Q: The target is a Rieske domain-containing protein from Bacteroidota, possibly just one domain of it.

Target sequence: MNMSNNTRITRSYFIFCIILCVLPIHSCDKNENPVPVTSIQVTIFDIESDPRYQDLRVEGGAALLQRPSDCLGYKCNGIVIYRLKREYSYDDFRAFDVTCTHEANTCAMQLEQGFGDLLTCPCCGSVFTMQYGYMMQGPAKYPLREYVCTYDNGNLRIEN

Starting minibinder: MKYKMKNKVSLERGIKFLEDFAKEYDAEISGQEPKVVIGNIEKDGSPIYVLIVHDDDIVEKMDFSFKDKKDEKEIKELVKKLAKKYGIEVEEIN

A model of the two together, with the target as the first chain:
């Protein structure tokens, strides 16, 4: 699984390795995301009209849900909602835990001023894109923890 | 800056575009994931993050993230040059 640096090897050997290792998973790599899935059940109504979420009305907009009383995400660090596209379809939005996935910390990430689609960890300097939760810059080694975020008739449902 | 594709662009061509973009700054592609190819480029101590978003080996959009506003003009000119080189047609979206 060291495919991050070699595009050609990733495509060819990934397919081949999957066929060969389908039964007892690949050499049992212990690289599980250190941010666990937490229990979340949140509904946000009328997101297109609610002034609290006005930044979510455009593609690339984001909203942090970090009120202490809501205690969302791992260790109540919060979640971020990101508008991936503006098609008014069920998958317009994505939701991520804002806890950095670097093994040694549980630090809450921040929206980077001037980098509208990026989260940065103030503790370790890792950078992630909210477009699919991928790591742009280490030391973190895992993507963001993602929650199911479904858009339906102006409402968002965020759940596990 | 985000760019939407106006013509069909294969992932292979998108990767070549990103390789040439990164080479302008003495950099290489820094990662490839199932939906994205990633460029993490440093210019004068400041990062330029490039994201090629693809689905089914077709490029859907390109995203350029940078902190220094003075870099915007340079990046737009390089994108224009390389898009012409690879037959890529784009529309800037915001």
């Amino acid at each position: 699984m060291n495919m991050s640096n070699n595009t050609r090897i990733t495509r060819s050997y990934f397919i081949f390795c999957i066929i060969l290792c389908v039964l007892p998973i690949h050499s049992c790599d212990k690289n599980e995301n250190p941010v666990p899935v937490t229990s979340i059940q949140v509904t946000i109504f009328d997101i297109e009209s609610d002034p609290r979420y006005q930044d979510l009305r455009v593609e690339g907009g984001a909203a942090l849900l970090q009120r202490p009383s809501d205690c969302l995400g791992y260790k109540c660090n919060g979640i971020v909602i990101y508008r991936l596209k503006r098609e008014y379809s069920y998958d317009d939005f994505r939701a991520f835990d804002v806890t950095c996935t670097h093994e040694a910390n549980t630090c809450a990430m921040q929206l980077e001023q001037g980098f509208g689609d990026l989260l940065t960890c103030p503790c370790c300097g890792s950078v992630f894109t909210m477009q699919y939760g991928y790591m742009m810059q280490g030391p973190a080694k895992y993507p963001l923890r993602e929650y199911v975020c479904t858009y339906d008739n102006g409402n968002l449902r965020i759940e596990n | 800056m985000k760019y939407k594709m106006k013509n069909k662009v294969s992932l292979e061509r998108g990767i070549k575009f990103l390789e040439d973009f990164a080479k302008e700054y003495d950099a290489e592609i820094s990662g490839q994931e199932p939906k994205v190819v990633i460029g993490n480029i440093e210019k004068d101590g400041s990062p330029i993050y490039v994201l090629i978003v693809h689905d089914d080996d077709i490029v859907e959009k390109m995203d350029f993230s940078f902190k220094d506003k003075k870099d915007e003009k340079e990046i737009k000119e390089l994108v224009k040059k390389l898009a012409k080189k690879y037959g890529i047609e784009v529309e800037e979206i915001n």

A: All structures and outcomes here are computed predictions, untested by experiment.

Q: What happens with the binder swaps P47L and D63S?

A: Predicted affinity is much lower, so the starting design remains the parent. Loop residue P47 rests against target F115, whereas leucine only grazes it. On a strand, serine keeps D63's hydrogen bond to target Q131 and removes a negative charge near target D117. The pose shifts, though: binder K67 loses its salt bridge to target E112, and binder K61 trades its hydrogen bond to target Q131 for one to the backbone of L84. This design alone cannot assign blame to either swap.

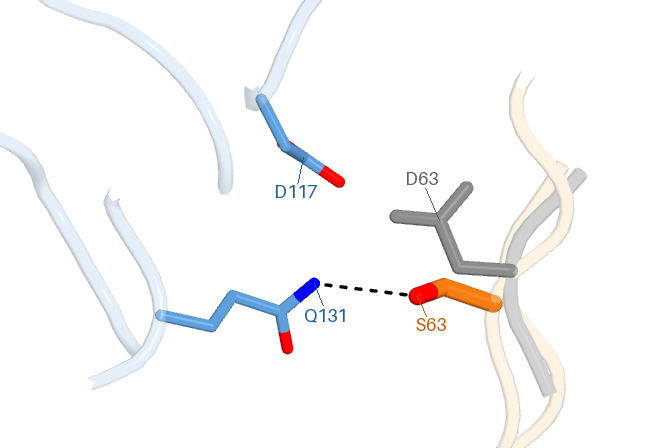
D63S beside target D117 and Q131, with the old side chain gray, the new one orange and target residues blue. Each close-up shows one of several predicted models, with close polar atoms joined by dashes; the text counts only contacts that most of the models share.

Q: What about P34M in a binder loop?

A: It is predicted to weaken binding greatly and is dropped. Proline lies against target Y134, which methionine hardly reaches. Proline's ring may also help shape the loop, but the contacts don't establish the cause.

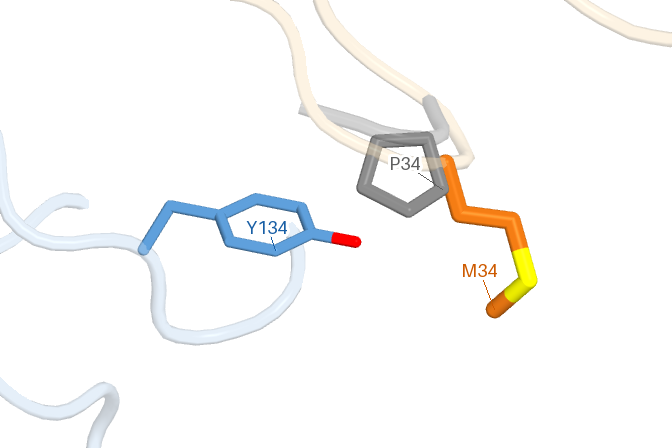
P34M with target Y134.

Q: And K2R with R13K?

A: Predicted affinity stays about the same, and the parent stands. On the binder's first strand, arginine keeps K2's salt bridge to target D117 and also reaches target E59, forming a salt bridge and a hydrogen bond to its backbone. Position 13, in a helix, stays clear of the target with either residue.

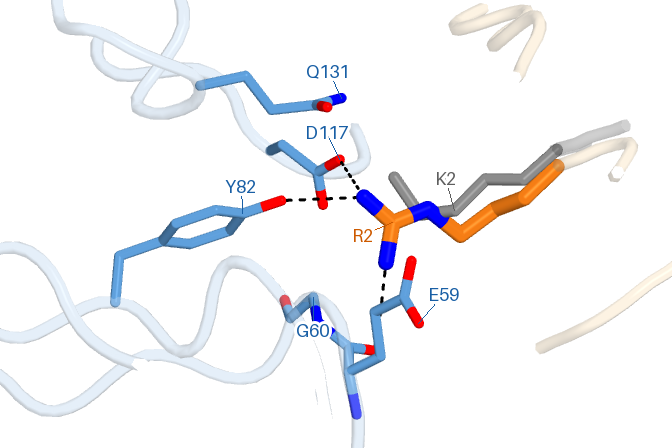
K2R near target E59, D117 and Q131.

Q: Suppose K2R is paired with P47L?

A: The pair is expected to reduce affinity sharply and is discarded. No reliable pose emerges to show what becomes of the contacts with target D117 and F115. Since K2R looks harmless in the previous design, and both designs with P47L fare badly, losing the proline beside F115 is the likelier cause.

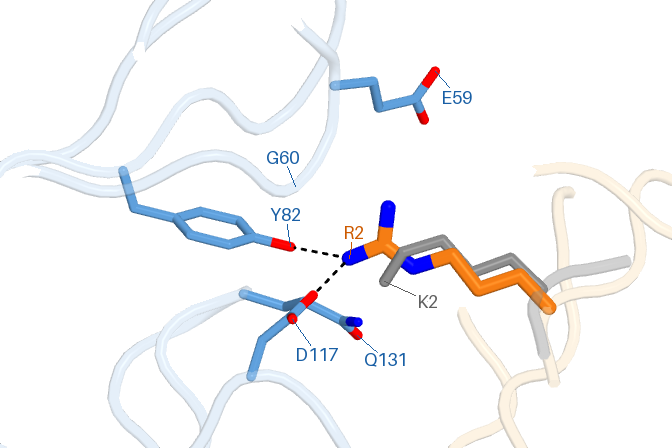
K2R with target E59, Y82 and D117.

Q: How does G39L do?

A: It is predicted to strengthen binding, and this design becomes the parent. Neither residue at this strand position makes lasting contact with the target. However, binder K35 now leans on target Y134 and forms a backbone hydrogen bond with it. Replacing flexible glycine may steady the strand and the loop before it.

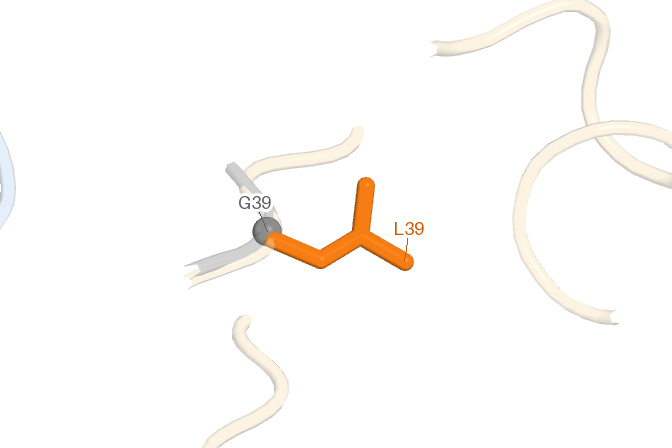
G39L, with no target residue close enough to draw.

Q: What do P34K and N40V do together?

A: Predicted affinity is higher, and both are carried forward. Lysine only brushes target Y134, where proline sat against it. Valine gives up N40's hydrogen bond to the backbone of target M136 and lies at the fringe of M136 and Q137, while binder E42 gains a hydrogen bond to Q137. Valine generally suits strands, but neither swap can be credited alone. The looser Y134 contact is tolerated here, so it cannot fully explain the P34M result.

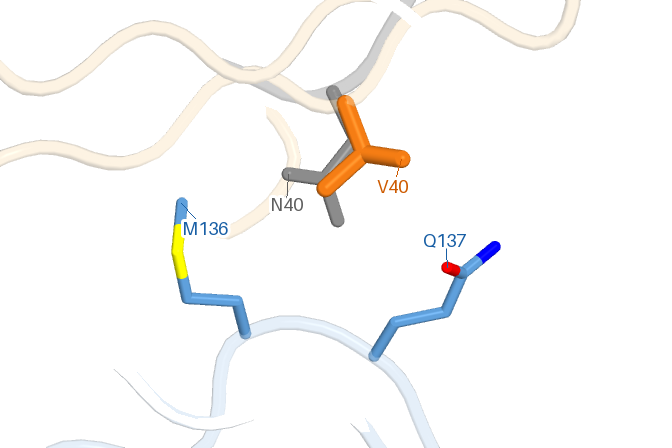
N40V beside target M136 and Q137.

Q: What about K2R alone on this parent?

A: Predicted binding is essentially unchanged, so K2 stays. Arginine again bridges to target E59 as well as D117, and binder K4 also pairs with E59. Extra salt bridges can add little, perhaps because charged groups must shed water to form them.

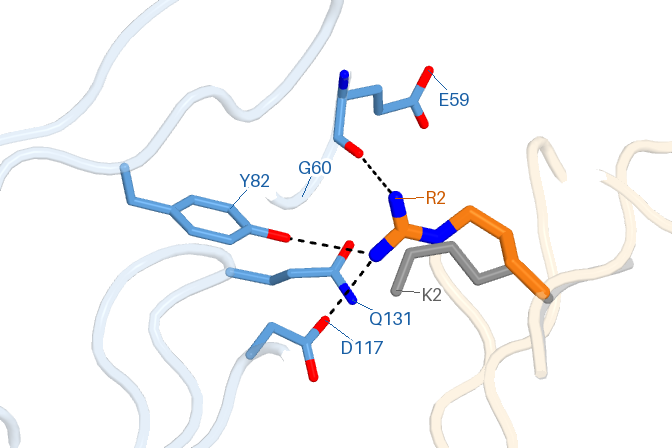
K2R alongside target E59, G60 and D117.

Q: How does K67L fare?

A: It is expected to reduce affinity greatly, with no trustworthy pose, and is set aside. In the parent, this loop lysine lies along target E112 and F115 and forms a salt bridge with E112. Leucine offers a hydrophobic surface but no charge, which probably matters beside a glutamate.

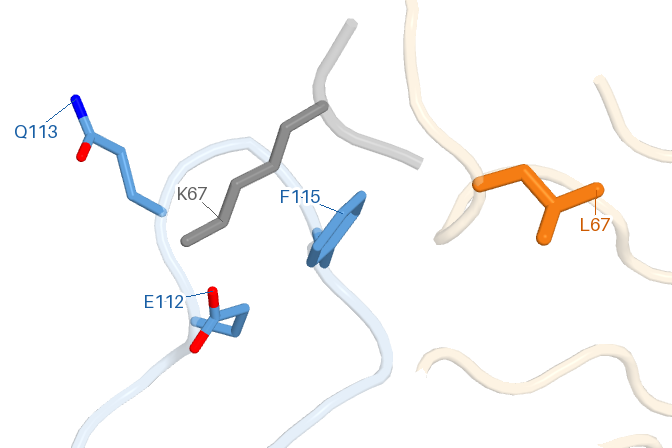
K67L laid onto the parent's pose, near target E112, Q113 and F115.

Q: And N94Y, at the binder's C-terminus?

A: Predicted affinity hardly moves, and the parent is retained. Asparagine only skims target E59, and tyrosine finds no stable partner, so this position seems to contribute little.

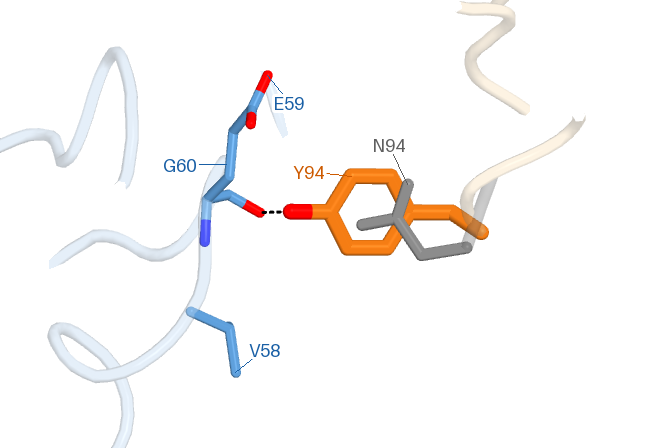
N94Y near target V58, E59 and G60.

Q: What does K61H do?

A: The swap is predicted to weaken binding and is not kept. From its strand, K61 forms a salt bridge with target E59 and a hydrogen bond with target Q131. Histidine loses both, retaining only faint contact with Q131. Being shorter and mostly uncharged, it is probably a poor partner for E59.

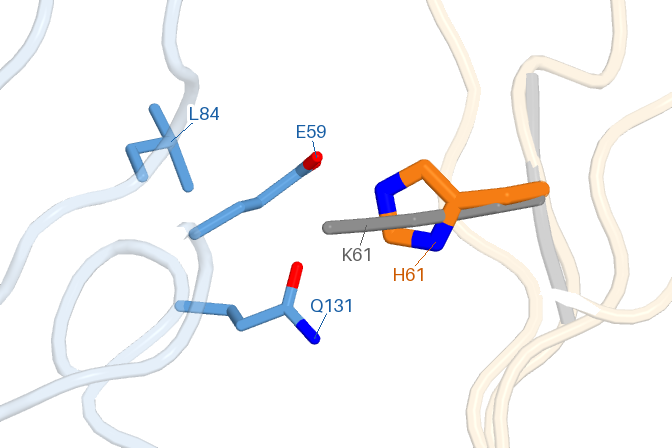
K61H among target E59, L84 and Q131.

Q: What comes of E33Y with V36L?

A: Predicted affinity is far lower, so neither is adopted. Both original residues sit against target Y134. Tyrosine, in the loop, spreads across target Y132, Y134 and P143, while leucine, on the strand, contacts Q131 and Y132 instead. Binder K34 gains contact with target Y132 and a salt bridge to E146, but approaches the positive target R94. Binder K35 loses its hold on Y134, including the backbone hydrogen bond, and binder Y49 leaves target V127. The larger side chains seem to disturb the fit, though their effects cannot be separated.

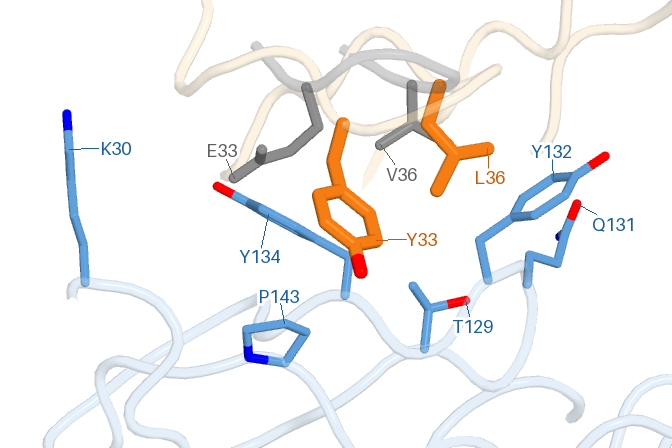
E33Y and V36L around target Q131, Y132, Y134 and P143.

Q: And F66I with K67Y?

A: Together they are predicted to weaken binding severely, and the parent stays. The binder cannot be placed with any certainty. In the parent's loop, F66 has only glancing contact with target F115, while K67 engages both F115 and E112. Losing the lysine's charge is a plausible cause, as with K67L, but F66I may contribute.

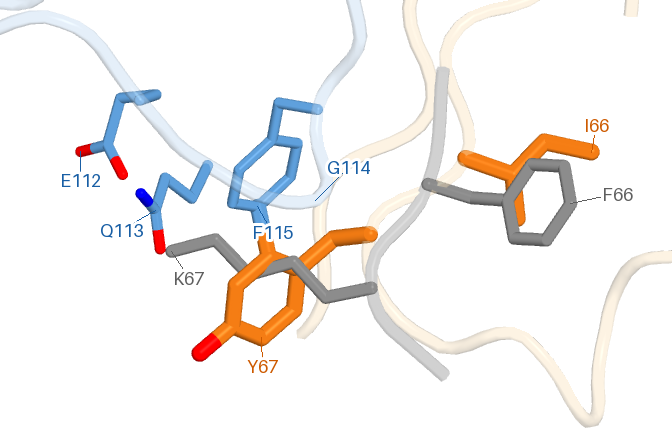
F66I and K67Y near target E112, Q113, G114 and F115.

Q: What about K4R with D63S?

A: This pair is expected to enhance affinity and gives the new parent. On the first strand, arginine forms a salt bridge with target E59, where the parent's K4 has no persistent contact. Serine keeps the hydrogen bond to target Q131 while presumably relieving repulsion from target D117. Binder S65 settles against target L118, although binder K61 loses its hydrogen bond to Q131. Either swap could supply the gain, and the result further implicates P47L in the first design.

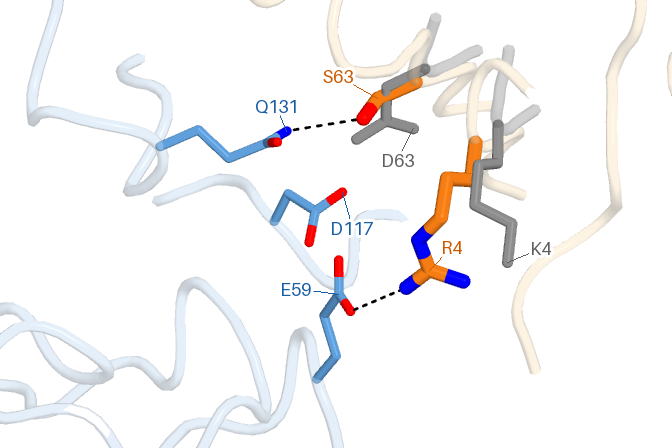
K4R and D63S with target E59, D117 and Q131.

Q: What if binder R4 then becomes proline, R4P?

A: Predicted affinity is lower, so arginine stays. The salt bridge to target E59 disappears, as does binder S65's contact with target L118. Proline also lacks a backbone NH and may distort the strand, so the loss need not reflect charge alone.

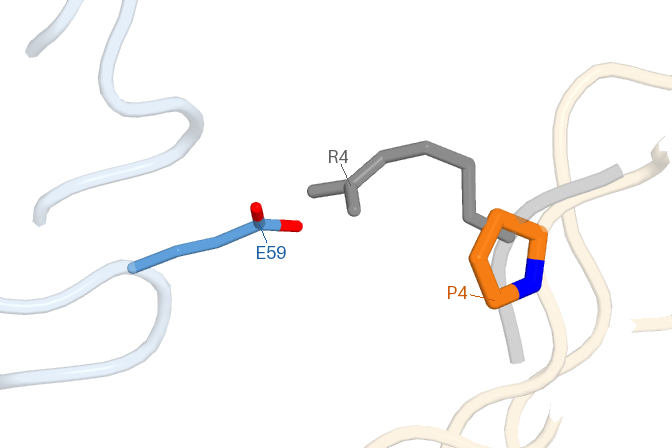
R4P near target E59.

Q: How does K67V turn out?

A: A large drop in affinity is predicted, leaving the parent in place. Valine holds neither target E112 nor F115. Binder F66 gains contact with target L118, but binder Y49 loses F115, and the hydrogen bonds from binder K35 to target Y134 and binder E42 to target Q137 vanish. Leucine, tyrosine and valine all lack lysine's charge, suggesting that its salt bridge helps anchor the interface.

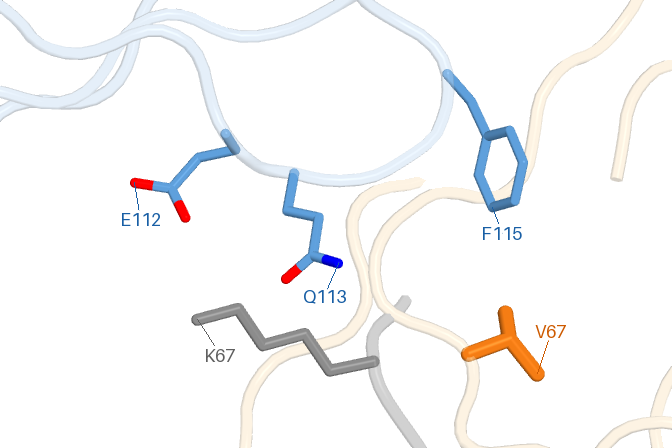
K67V beside target E112, Q113 and F115.

Q: And Y49W?

A: It is expected to reduce affinity substantially and is not adopted. This strand tyrosine nestles among target F115, L118, V127, M136 and Q137, and hydrogen-bonds to Q137. Tryptophan is bulkier and lacks the hydroxyl, so it may not fit, though no dependable pose is available to show this.

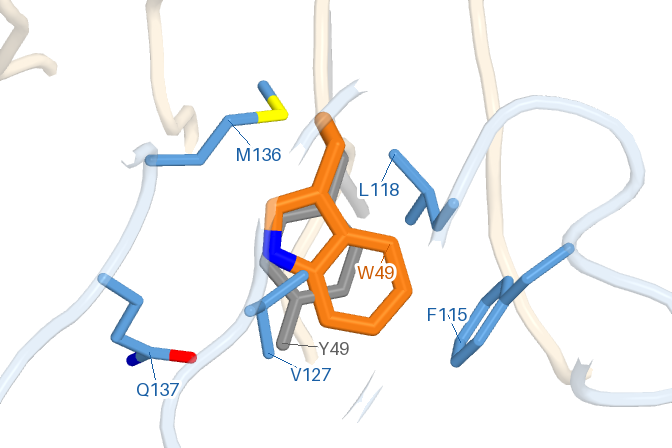
Y49W laid onto the parent's pose, among target F115, L118, V127, M136 and Q137.

Q: Which design is best overall?

A: The one carrying K4R, P34K, G39L, N40V and D63S. Its predicted affinity is far higher than the starting design's, and its interface is modelled with confidence.

Final sequence: MKYRMKNKVSLERGIKFLEDFAKEYDAEISGQEKKVVILVIEKDGSPIYVLIVHDDDIVEKMSFSFKDKKDEKEIKELVKKLAKKYGIEVEEIN

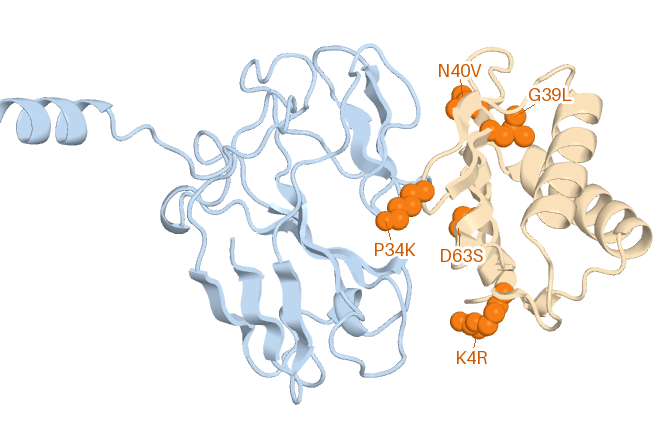
The final complex, with the target pale blue, the binder pale orange and side chains that differ from the start as orange spheres.

Q: What does this target want from a binder?

A: The predictions favor tyrosine at binder position 49, against the largely hydrophobic patch of target F115, L118, V127 and M136, with a hydrogen bond to Q137. Binder I38 and L51 add hydrophobic contact with M136, though neither is varied here.

Around that patch, they favor positive side chains facing the target's acids: K67 for E112, K61 and R4 for E59, and lysine or arginine at position 2 for D117. Near D117, neutral S63 appears suitable and hydrogen-bonds to target Q131. Binder E33, K35 and V36 hold target Y134, apparently helped by leucine at position 39.

They disfavor uncharged residues at binder position 67, tryptophan at 49, histidine at 61, proline at 4, methionine at 34, enlarging 33 and 36 together, and probably leucine in place of P47.